# Fitting a minibinder to the helix and loop surface of a response regulator

A patch of exposed hydrocarbon bordered by charges poses a double problem. A binder must cover the greasy side chains closely enough to exclude water, yet leave no polar group buried without a partner. Here the patch lies on a response regulator from Anatilimnocola floriformis, possibly a single domain of the full protein, and the binder is a helical miniprotein of 94 residues.

Target sequence: MSVEGNDVLVIDDNSDSAHVLALLLRSWGYRARIAYSALEGLDAAKSSKPKCIVSDIGMPGMTGYDLARLIRQDDQLRDVPLIAFTAYSEPHEALKAGFDSHLVKTTDPLLIKDLLAKIVTMDKRLDQSEDLIKKQGEVIAEARDVMREVHKDVKEIKEELKEVKEDVGQIKKEIKEKS

Starting binder sequence: EELESKSELELKLEKIIAKFLKKYPKGDPNAFENFPKEALEFLKKIKNPKDRKYFKKLIVSIMKFFMNFFGSKSGGSEEAEEQYKKFMKEFEEI

A model of the two together, with the target as the first chain:
Amino acid sequence: MSVEGNDVLVIDDNSDSAHVLALLLRSWGYRARIAYSALEGLDAAKSSKPKCIVSDIGMPGMTGYDLARLIRQDDQLRDVPLIAFTAYSEPHEALKAGFDSHLVKTTDPLLIKDLLAKIVTMDKRLDQSEDLIKKQGEVIAEARDVMREVHKDVKEIKEELKEVKEDVGQIKKEIKEKS
Amino acid sequence: EELESKSELELKLEKIIAKFLKKYPKGDPNAFENFPKEALEFLKKIKNPKDRKYFKKLIVSIMKFFMNFFGSKSGGSEEAEEQYKKFMKEFEEI
């Protein structure tokens, strides 16, 4: 529920844009760090793993697309939520490069706040859900084993019944022939 | 007497932004007008000219961010644009 103290890394070569977003994040209770290039951002993320990365795409040199690919290739950073925050809407390429979400810089601040809160708190809920899913999977596996044994037993009973039916039929046939 | 540090000033601005954003979901029609007024008062109290210039630029960027949203969503209300221009005129005099 609370986002207090979660570290968000803002990556944008436009210092005004980066500072506006960082101020918004801090006003909502996040700790916000700023990097002014993709390389600086990657170094900052490796130095201290952020809870979430919000990155512009159109940066000189290494683009946000390049950054996303590098983050997804890094064993320590590949699971970090990565949001594209850009001047124009091209969500297909952002998602293909490895971004989890795409926001246009004119997006309503309240929608940005809601999205970030959801993303930042999701790790805790996912951990709890993964534990629950694992426990449920164990119960289902046990139930499946029991059902497999029952199915096997039912199959054996059907085969035995078929044999009994054949035996009865043969006995009836033999009775008629002697009669 | 003692001049506030840049980080102390940033914290004050963060509180002003937080106050505005807290009122925004309640549909306060004056929310956009109230933020510029508080920002102007914040700027007037900054004694160091380099800091004042820095925060003035930053506040202008924040206003542009909010104006782009409000202009896009409300059809670019002439009232919002007029208030923005009036606010910018007052800012130029600082």

The site joins a helical stretch of the target, Asp16 to Trp28, with a loop from Lys105 to Asp108 and the helix beginning at Pro109. All structures here are computed, and so is every verdict on whether a change raises, lowers or preserves binding. Each step alters the working design, the best binder found up to that point. The starting binder has no reliably predicted placement on the target.

## The middle of helix 3 and the binder's tail

The first step is I62F, in binder helix 3. Without a dependable starting complex, Ile62 has no assignable partners. The thing to know about I62F is that it is predicted to strengthen the interaction. The binder now takes up a defined position, with Phe62 against target Leu24, and the larger, flat side chain probably covers hydrophobic surface that isoleucine cannot. The change is kept.

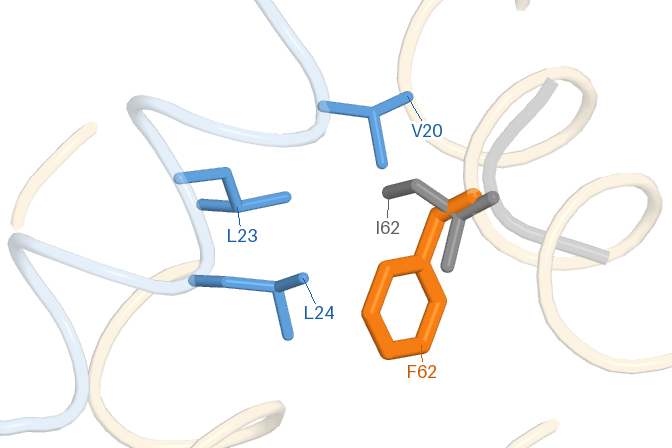
I62F beside target Val20, Leu23 and Leu24, with the old side chain gray, the new one orange and target residues blue. Only one of the repeated predictions is pictured each time, with dashes for its possible hydrogen bonds; the text counts only contacts that most of the models share.

E93K reverses a charge in helix 4, where Glu93 has no regular contact with the target. The prediction for this binder: on par with the working design. Lys93 is equally uninvolved, so its charge presumably matters little, and Glu93 stays.

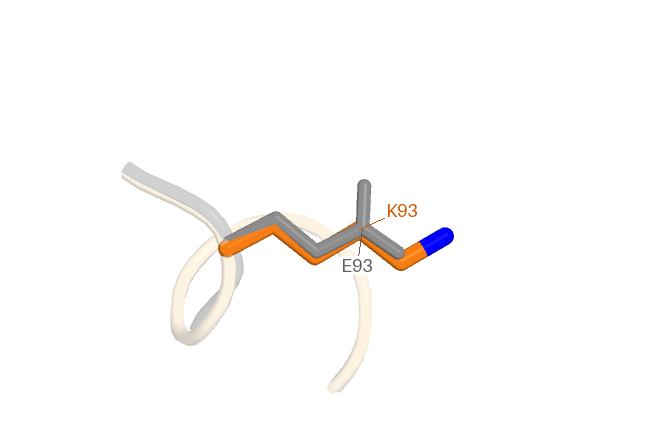
E93K, with no target residue near enough to be drawn.

## Helix 3 and the target's loop

K57R/F65R/F66V alters a run of contacting residues. Binder Lys57 forms a salt bridge with target Asp16, Phe65 lies against target Val20, Leu24 and Pro109, and Phe66 also touches Pro109. The mutant is expected to bind far less avidly than the working design. It has no dependable position on the target and is discarded. A charge at the hydrophobic position 65 is the obvious suspect, although the other changes may share the blame.

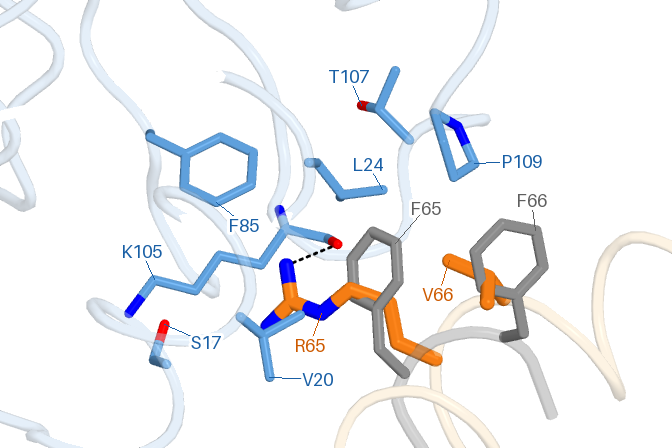
F65R and F66V near target Val20, Leu24, Phe85, Thr107 and Pro109.

F65Y adds only a hydroxyl to the ring that covers target Val20, Leu24 and Pro109. As modeled, it appears to leave binding essentially unaffected. Tyr65 keeps those contacts and forms a hydrogen bond to the backbone of target Thr107. A hydroxyl gives up water to make such a bond, which may explain the even trade. The working design retains Phe65.

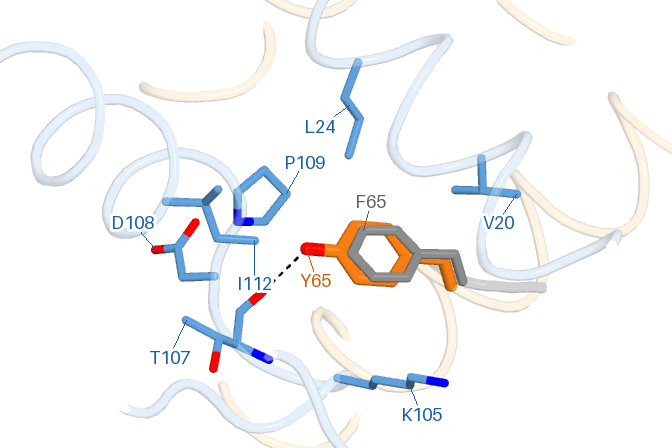
F65Y among target Val20, Leu24, Thr107 and Pro109.

In L13S/F69H, the departing residues are binder Leu13, which touches target Leu23 from helix 1, and Phe69, which rests on target Thr107 and Asp108. Binding is evaluated for the pair, and the prediction is that it suffers severely. No trustworthy complex emerges, and the pair is dropped. Both replacements are more polar, so the binder may lose its hold on both sides of the site at once, but their effects cannot be separated.

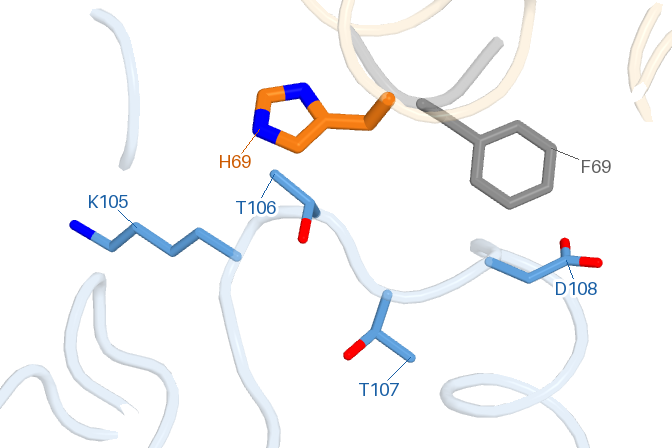
F69H, laid onto the earlier design's pose, beside target Lys105, Thr106, Thr107 and Asp108.

## Helix 1 against the target's helix

I17V removes a single carbon from binder Ile17, which touches target Leu23 and Ser27. This change is predicted to strengthen the interaction greatly. Val17 keeps the same partners, while binder Glu14 gains a backbone hydrogen bond with target Ser27 and Phe69 reaches target Thr106. New contacts so far apart suggest that isoleucine is slightly too bulky here and that valine lets the whole binder settle. Val17 joins the working design.

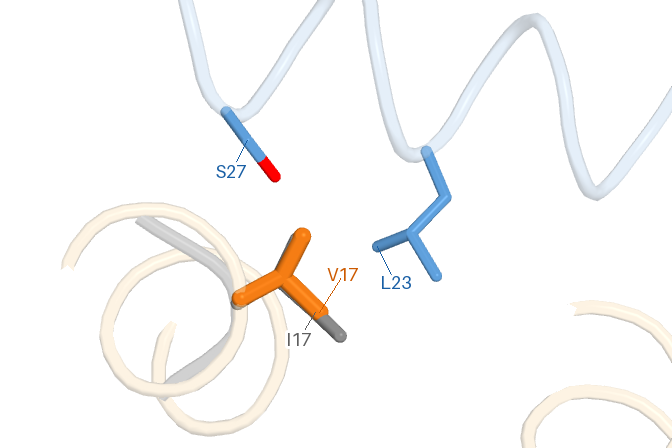
I17V against target Leu23 and Ser27.

## The surface around target Pro109

F65M/S72D replaces binder Phe65, now touching target Val20, Leu24, Phe85 and Pro109, and Ser72, which has no persistent partner. The computed verdict: likely level with the working design. Met65 keeps its predecessor's contacts except Phe85, Asp72 just grazes target Thr106, and binder Phe69 loses touch with target Pro109. A flexible hydrophobic chain can apparently stand in for the ring at 65. Neither change is adopted.

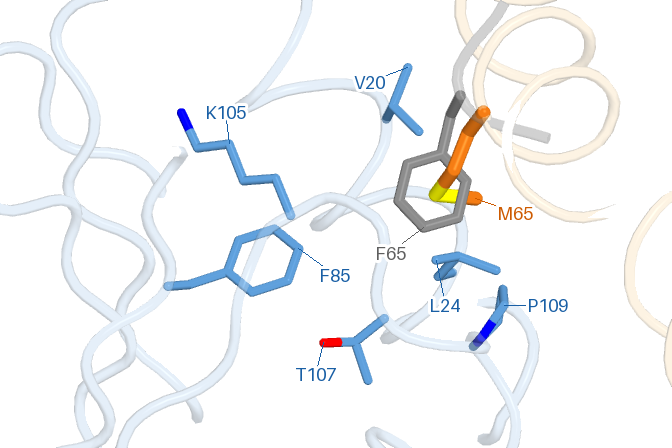
F65M among target Val20, Leu24, Phe85 and Pro109.

F69M exchanges a ring that spans target Thr106, Thr107, Asp108 and Pro109. By the prediction, the mutant should bind much as the working design does. Met69 touches only Asp108 and Pro109, which suggests that the threonine contacts contribute little. Phe69 stays in place.

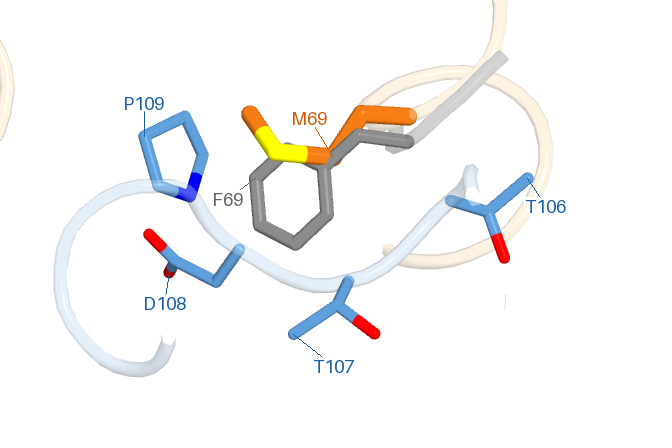
F69M beside target Thr106, Thr107, Asp108 and Pro109.

P25A/F69M/F70Y combines that exchange with changes at binder Pro25, which touches target Leu110, and Phe70, which makes no lasting contact. In the model, the combination appears to enhance binding. Ala25 still meets Leu110, Met69 lies on target Asp108 and Pro109, Tyr70 remains unengaged, and binder Phe65 loses target Phe85. These contacts do not explain the gain. Since F69M alone is neutral, the other changes are probably involved, perhaps through the backbone freedom that comes with removing a proline. All three are carried forward.

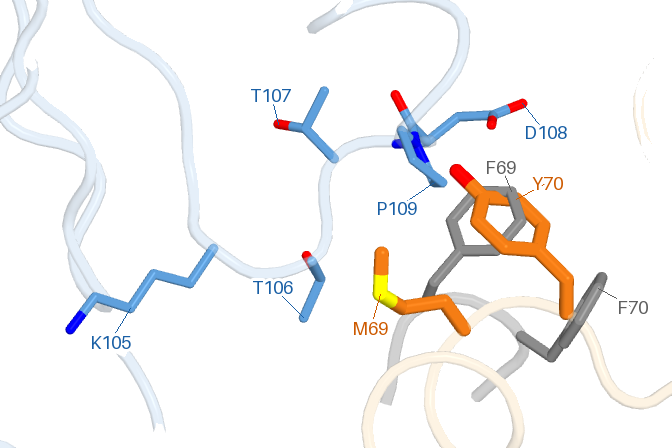
F69M and F70Y near the target's Lys105 to Pro109.

F66K/Y70F puts a charge in place of binder Phe66, a neighbor of target Pro109, and takes the hydroxyl off the unengaged Tyr70. When binding is computed, the pair hurts it. Neither Lys66 nor Phe70 holds a contact, while binder Phe62 loses target Leu24 and Phe65 loses target Pro109. The ring at 66 may brace its neighbors, though reverting position 70 could also contribute. The pair is rejected.

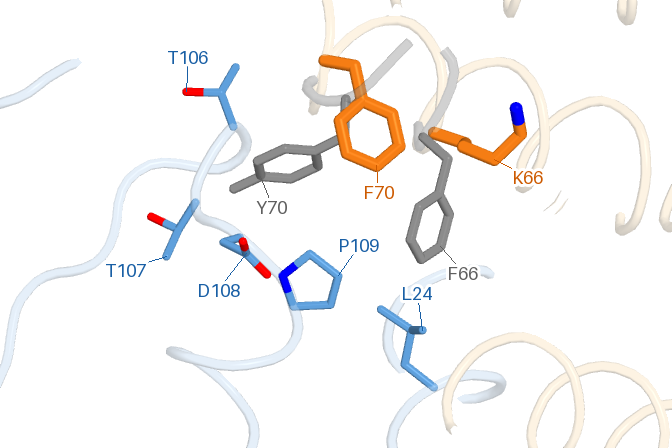
F66K and Y70F near target Leu24 and the stretch from Thr106 to Pro109.

## The periphery and the length of helix 1

L43I/R52K makes conservative exchanges in binder helices 2 and 3, where neither Leu43 nor Arg52 engages the target. The point to note is that the predicted interaction is left about as it was. The new residues also make no steady contribution to the interface, as one would expect of similar side chains in outlying positions. The working design is unchanged.

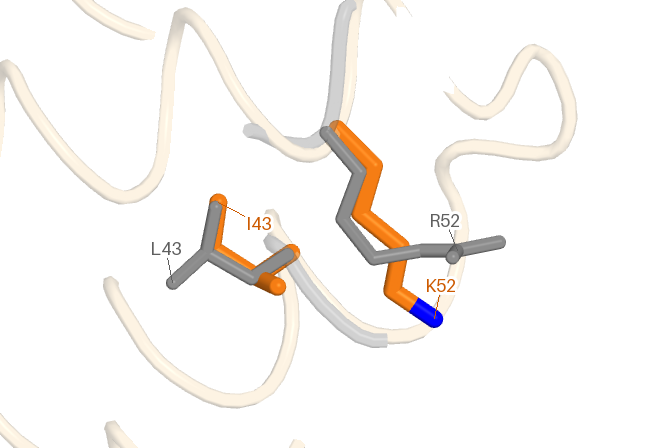
L43I and R52K, with no target residue close enough to appear.

E14D/A18S/Y54F works along the target's helix. Binder Glu14 touches target Arg26 and has a backbone hydrogen bond with Ser27, Ala18 touches that same serine, and Tyr54 lies against target His19. The outlook from the model: binding comparable to the working design's. The old contacts survive, Asp14 adds a salt bridge with Arg26, and Ser18 bonds to the backbone of Ser27. Water competes for such polar groups, which may be why extra bonds bring no net gain. The set is not kept.

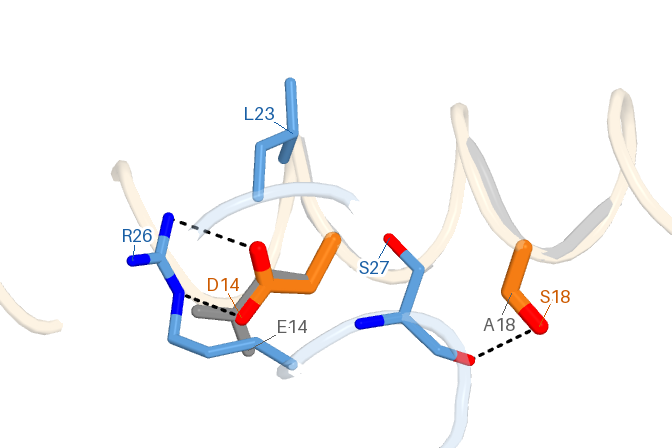
E14D and A18S beside target Leu23, Arg26 and Ser27.

Y24I replaces binder Tyr24, which forms a hydrogen bond with target Asp108 and leans on target Leu110. The mutant is predicted to bind less avidly than the working design. Ile24 maintains neither contact. Tyrosine seems suited to this mixed surface because it offers a long reach, a nonpolar face and a hydrogen bond donor together. It is retained.

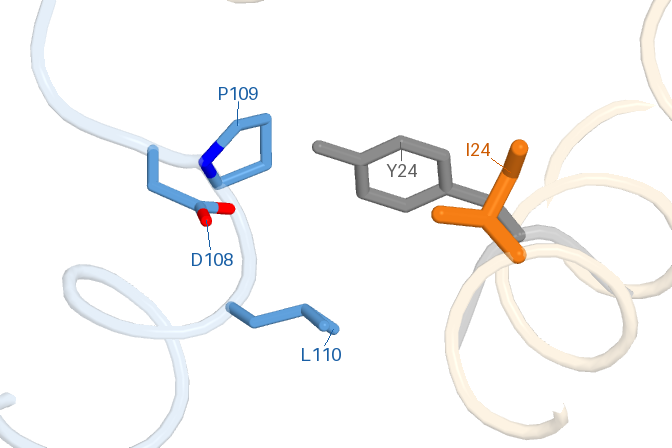
Y24I near target Asp108, Pro109 and Leu110.

E14S/V17I shortens binder Glu14, the partner of target Arg26 and Ser27, and enlarges Val17, which touches target Leu23 and Ser27. The modeled pair appears to impair binding greatly. Ser14 still touches Arg26, but the backbone bond with Ser27 is gone, while Ile17 has the same neighbors as valine. Given the earlier result for I17V alone, renewed crowding at 17 is the likeliest cause, with Ser14 possibly adding to it. Both are set aside.

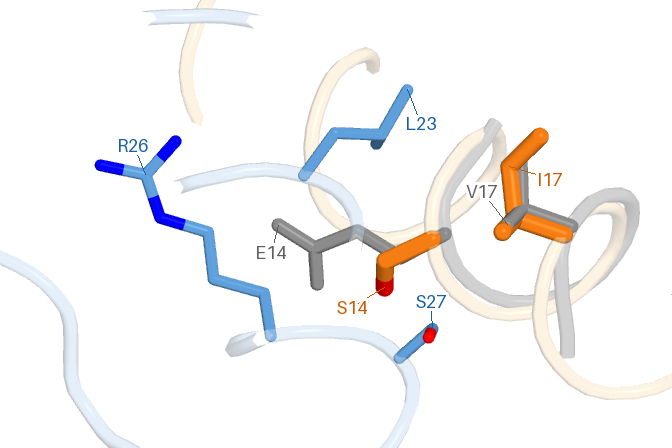
E14S and V17I beside target Leu23, Arg26 and Ser27.

## Helices 1 and 3 across the hydrophobic patch

V17I/L58R/F66Y changes binder Val17, on target Leu23 and Ser27, together with Leu58, on target His19 and Leu23, and Phe66, on target Pro109. The evaluation predicts heavy damage to binding. The variant cannot be placed with confidence and is discarded. Ile17 is already unfavorable, and Arg58 would bring a charge against a leucine, so nothing can be concluded about Tyr66 itself.

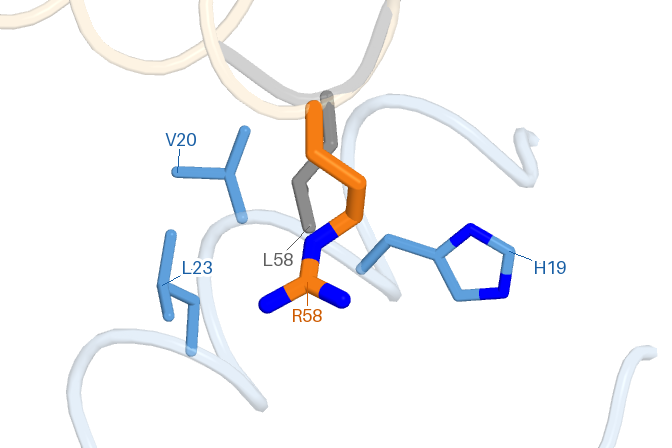
L58R, laid onto the earlier design's pose, near target His19, Val20 and Leu23.

V17A/K57T/F62Y alters the same valine beside target Leu23 and Ser27, the Lys57 that pairs with target Asp16, and Phe62, which covers target Leu23 and Leu24. What matters here is that the predicted interaction is far weaker. Again no reliable complex forms, and the working design stands. Alanine may leave a gap, threonine cannot make the salt bridge, and tyrosine may bury an unpaired hydroxyl. Any of these could be responsible.

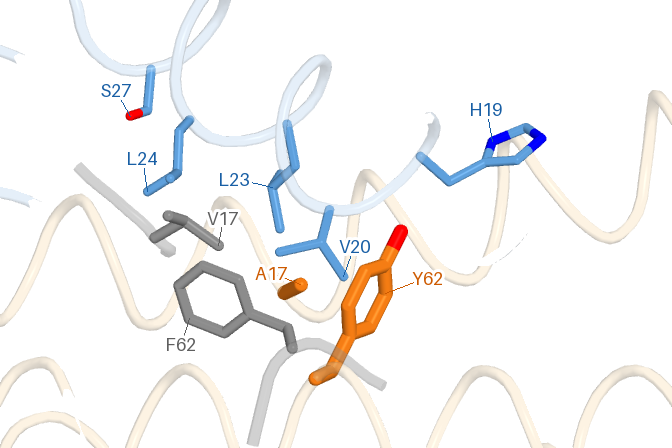
V17A and F62Y near target His19, Val20, Leu23, Leu24 and Ser27.

P36M/F65Y pairs a change at binder Pro36, a helix 2 residue with no stable target contact, with one at Phe65, which lies on target Val20, Leu24 and Pro109. The prediction for this pair: likely a better binder than the working design. Tyr65 keeps the ring's contacts and bonds to the backbone of target Thr107, Met36 remains outside the interface, and binder Glu14 loses its backbone bond with target Ser27. F65Y alone was neutral in an earlier design, so the gain may reflect Met36 acting on the fold, the intervening changes, or a combination. Both changes are kept.

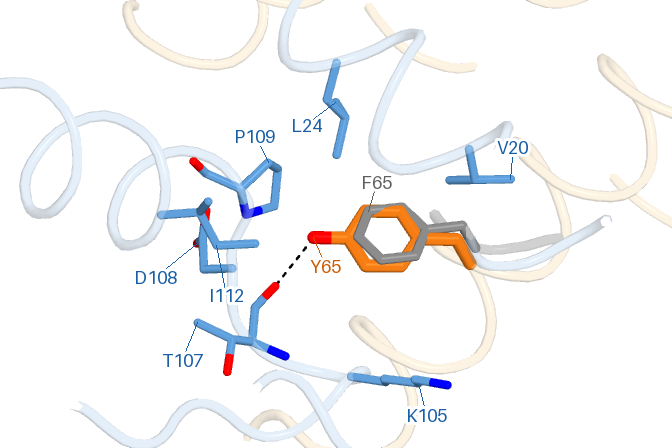
F65Y among target Val20, Leu24, Thr107, Asp108 and Pro109.

## The assembled interface

That variant is the best overall. It carries I17V/P25A/P36M/I62F/F65Y/F69M/F70Y, has a confidently modeled interface, and is predicted to bind far better than the starting design.

Final binder sequence: EELESKSELELKLEKIVAKFLKKYAKGDPNAFENFMKEALEFLKKIKNPKDRKYFKKLIVSFMKYFMNMYGSKSGGSEEAEEQYKKFMKEFEEI

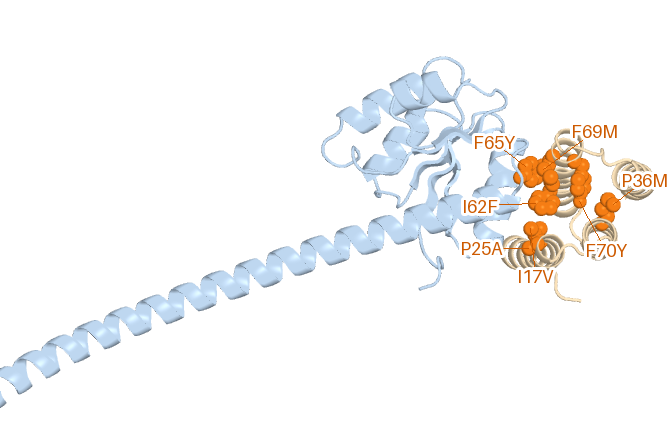
The whole final complex, with the target pale blue, the binder pale orange and side chains that differ from the start as orange spheres.

## What this target asks of a binder

The predictions favor a continuous hydrophobic cover, supplied by helices 1 and 3, over target Val20, Leu23, Leu24 and Pro109. Binder position 62 does better with phenylalanine than isoleucine, and position 17 does much better with the smaller valine. Position 65 accepts a large uncharged residue, whether phenylalanine, tyrosine or apparently methionine, and 69 accepts phenylalanine or methionine. Leu13, Leu58 and Phe66 complete the cover with Leu21, which also reaches target Trp28 but was never varied.

At the rim, the clearest predicted preference is for binder Tyr24, facing target Asp108 and Leu110. Binder Lys57 and Lys73 form modeled salt bridges with target Asp16 and Asp108, though neither was tested alone. Additional polar bonds do not reliably improve predicted binding.

The predictions argue against extra bulk at 17 and against trading Tyr24 for a shorter aliphatic residue. They also discourage charges at 58, 65 and 66, and polar replacements at 13 and 69, although that evidence comes only from combined changes.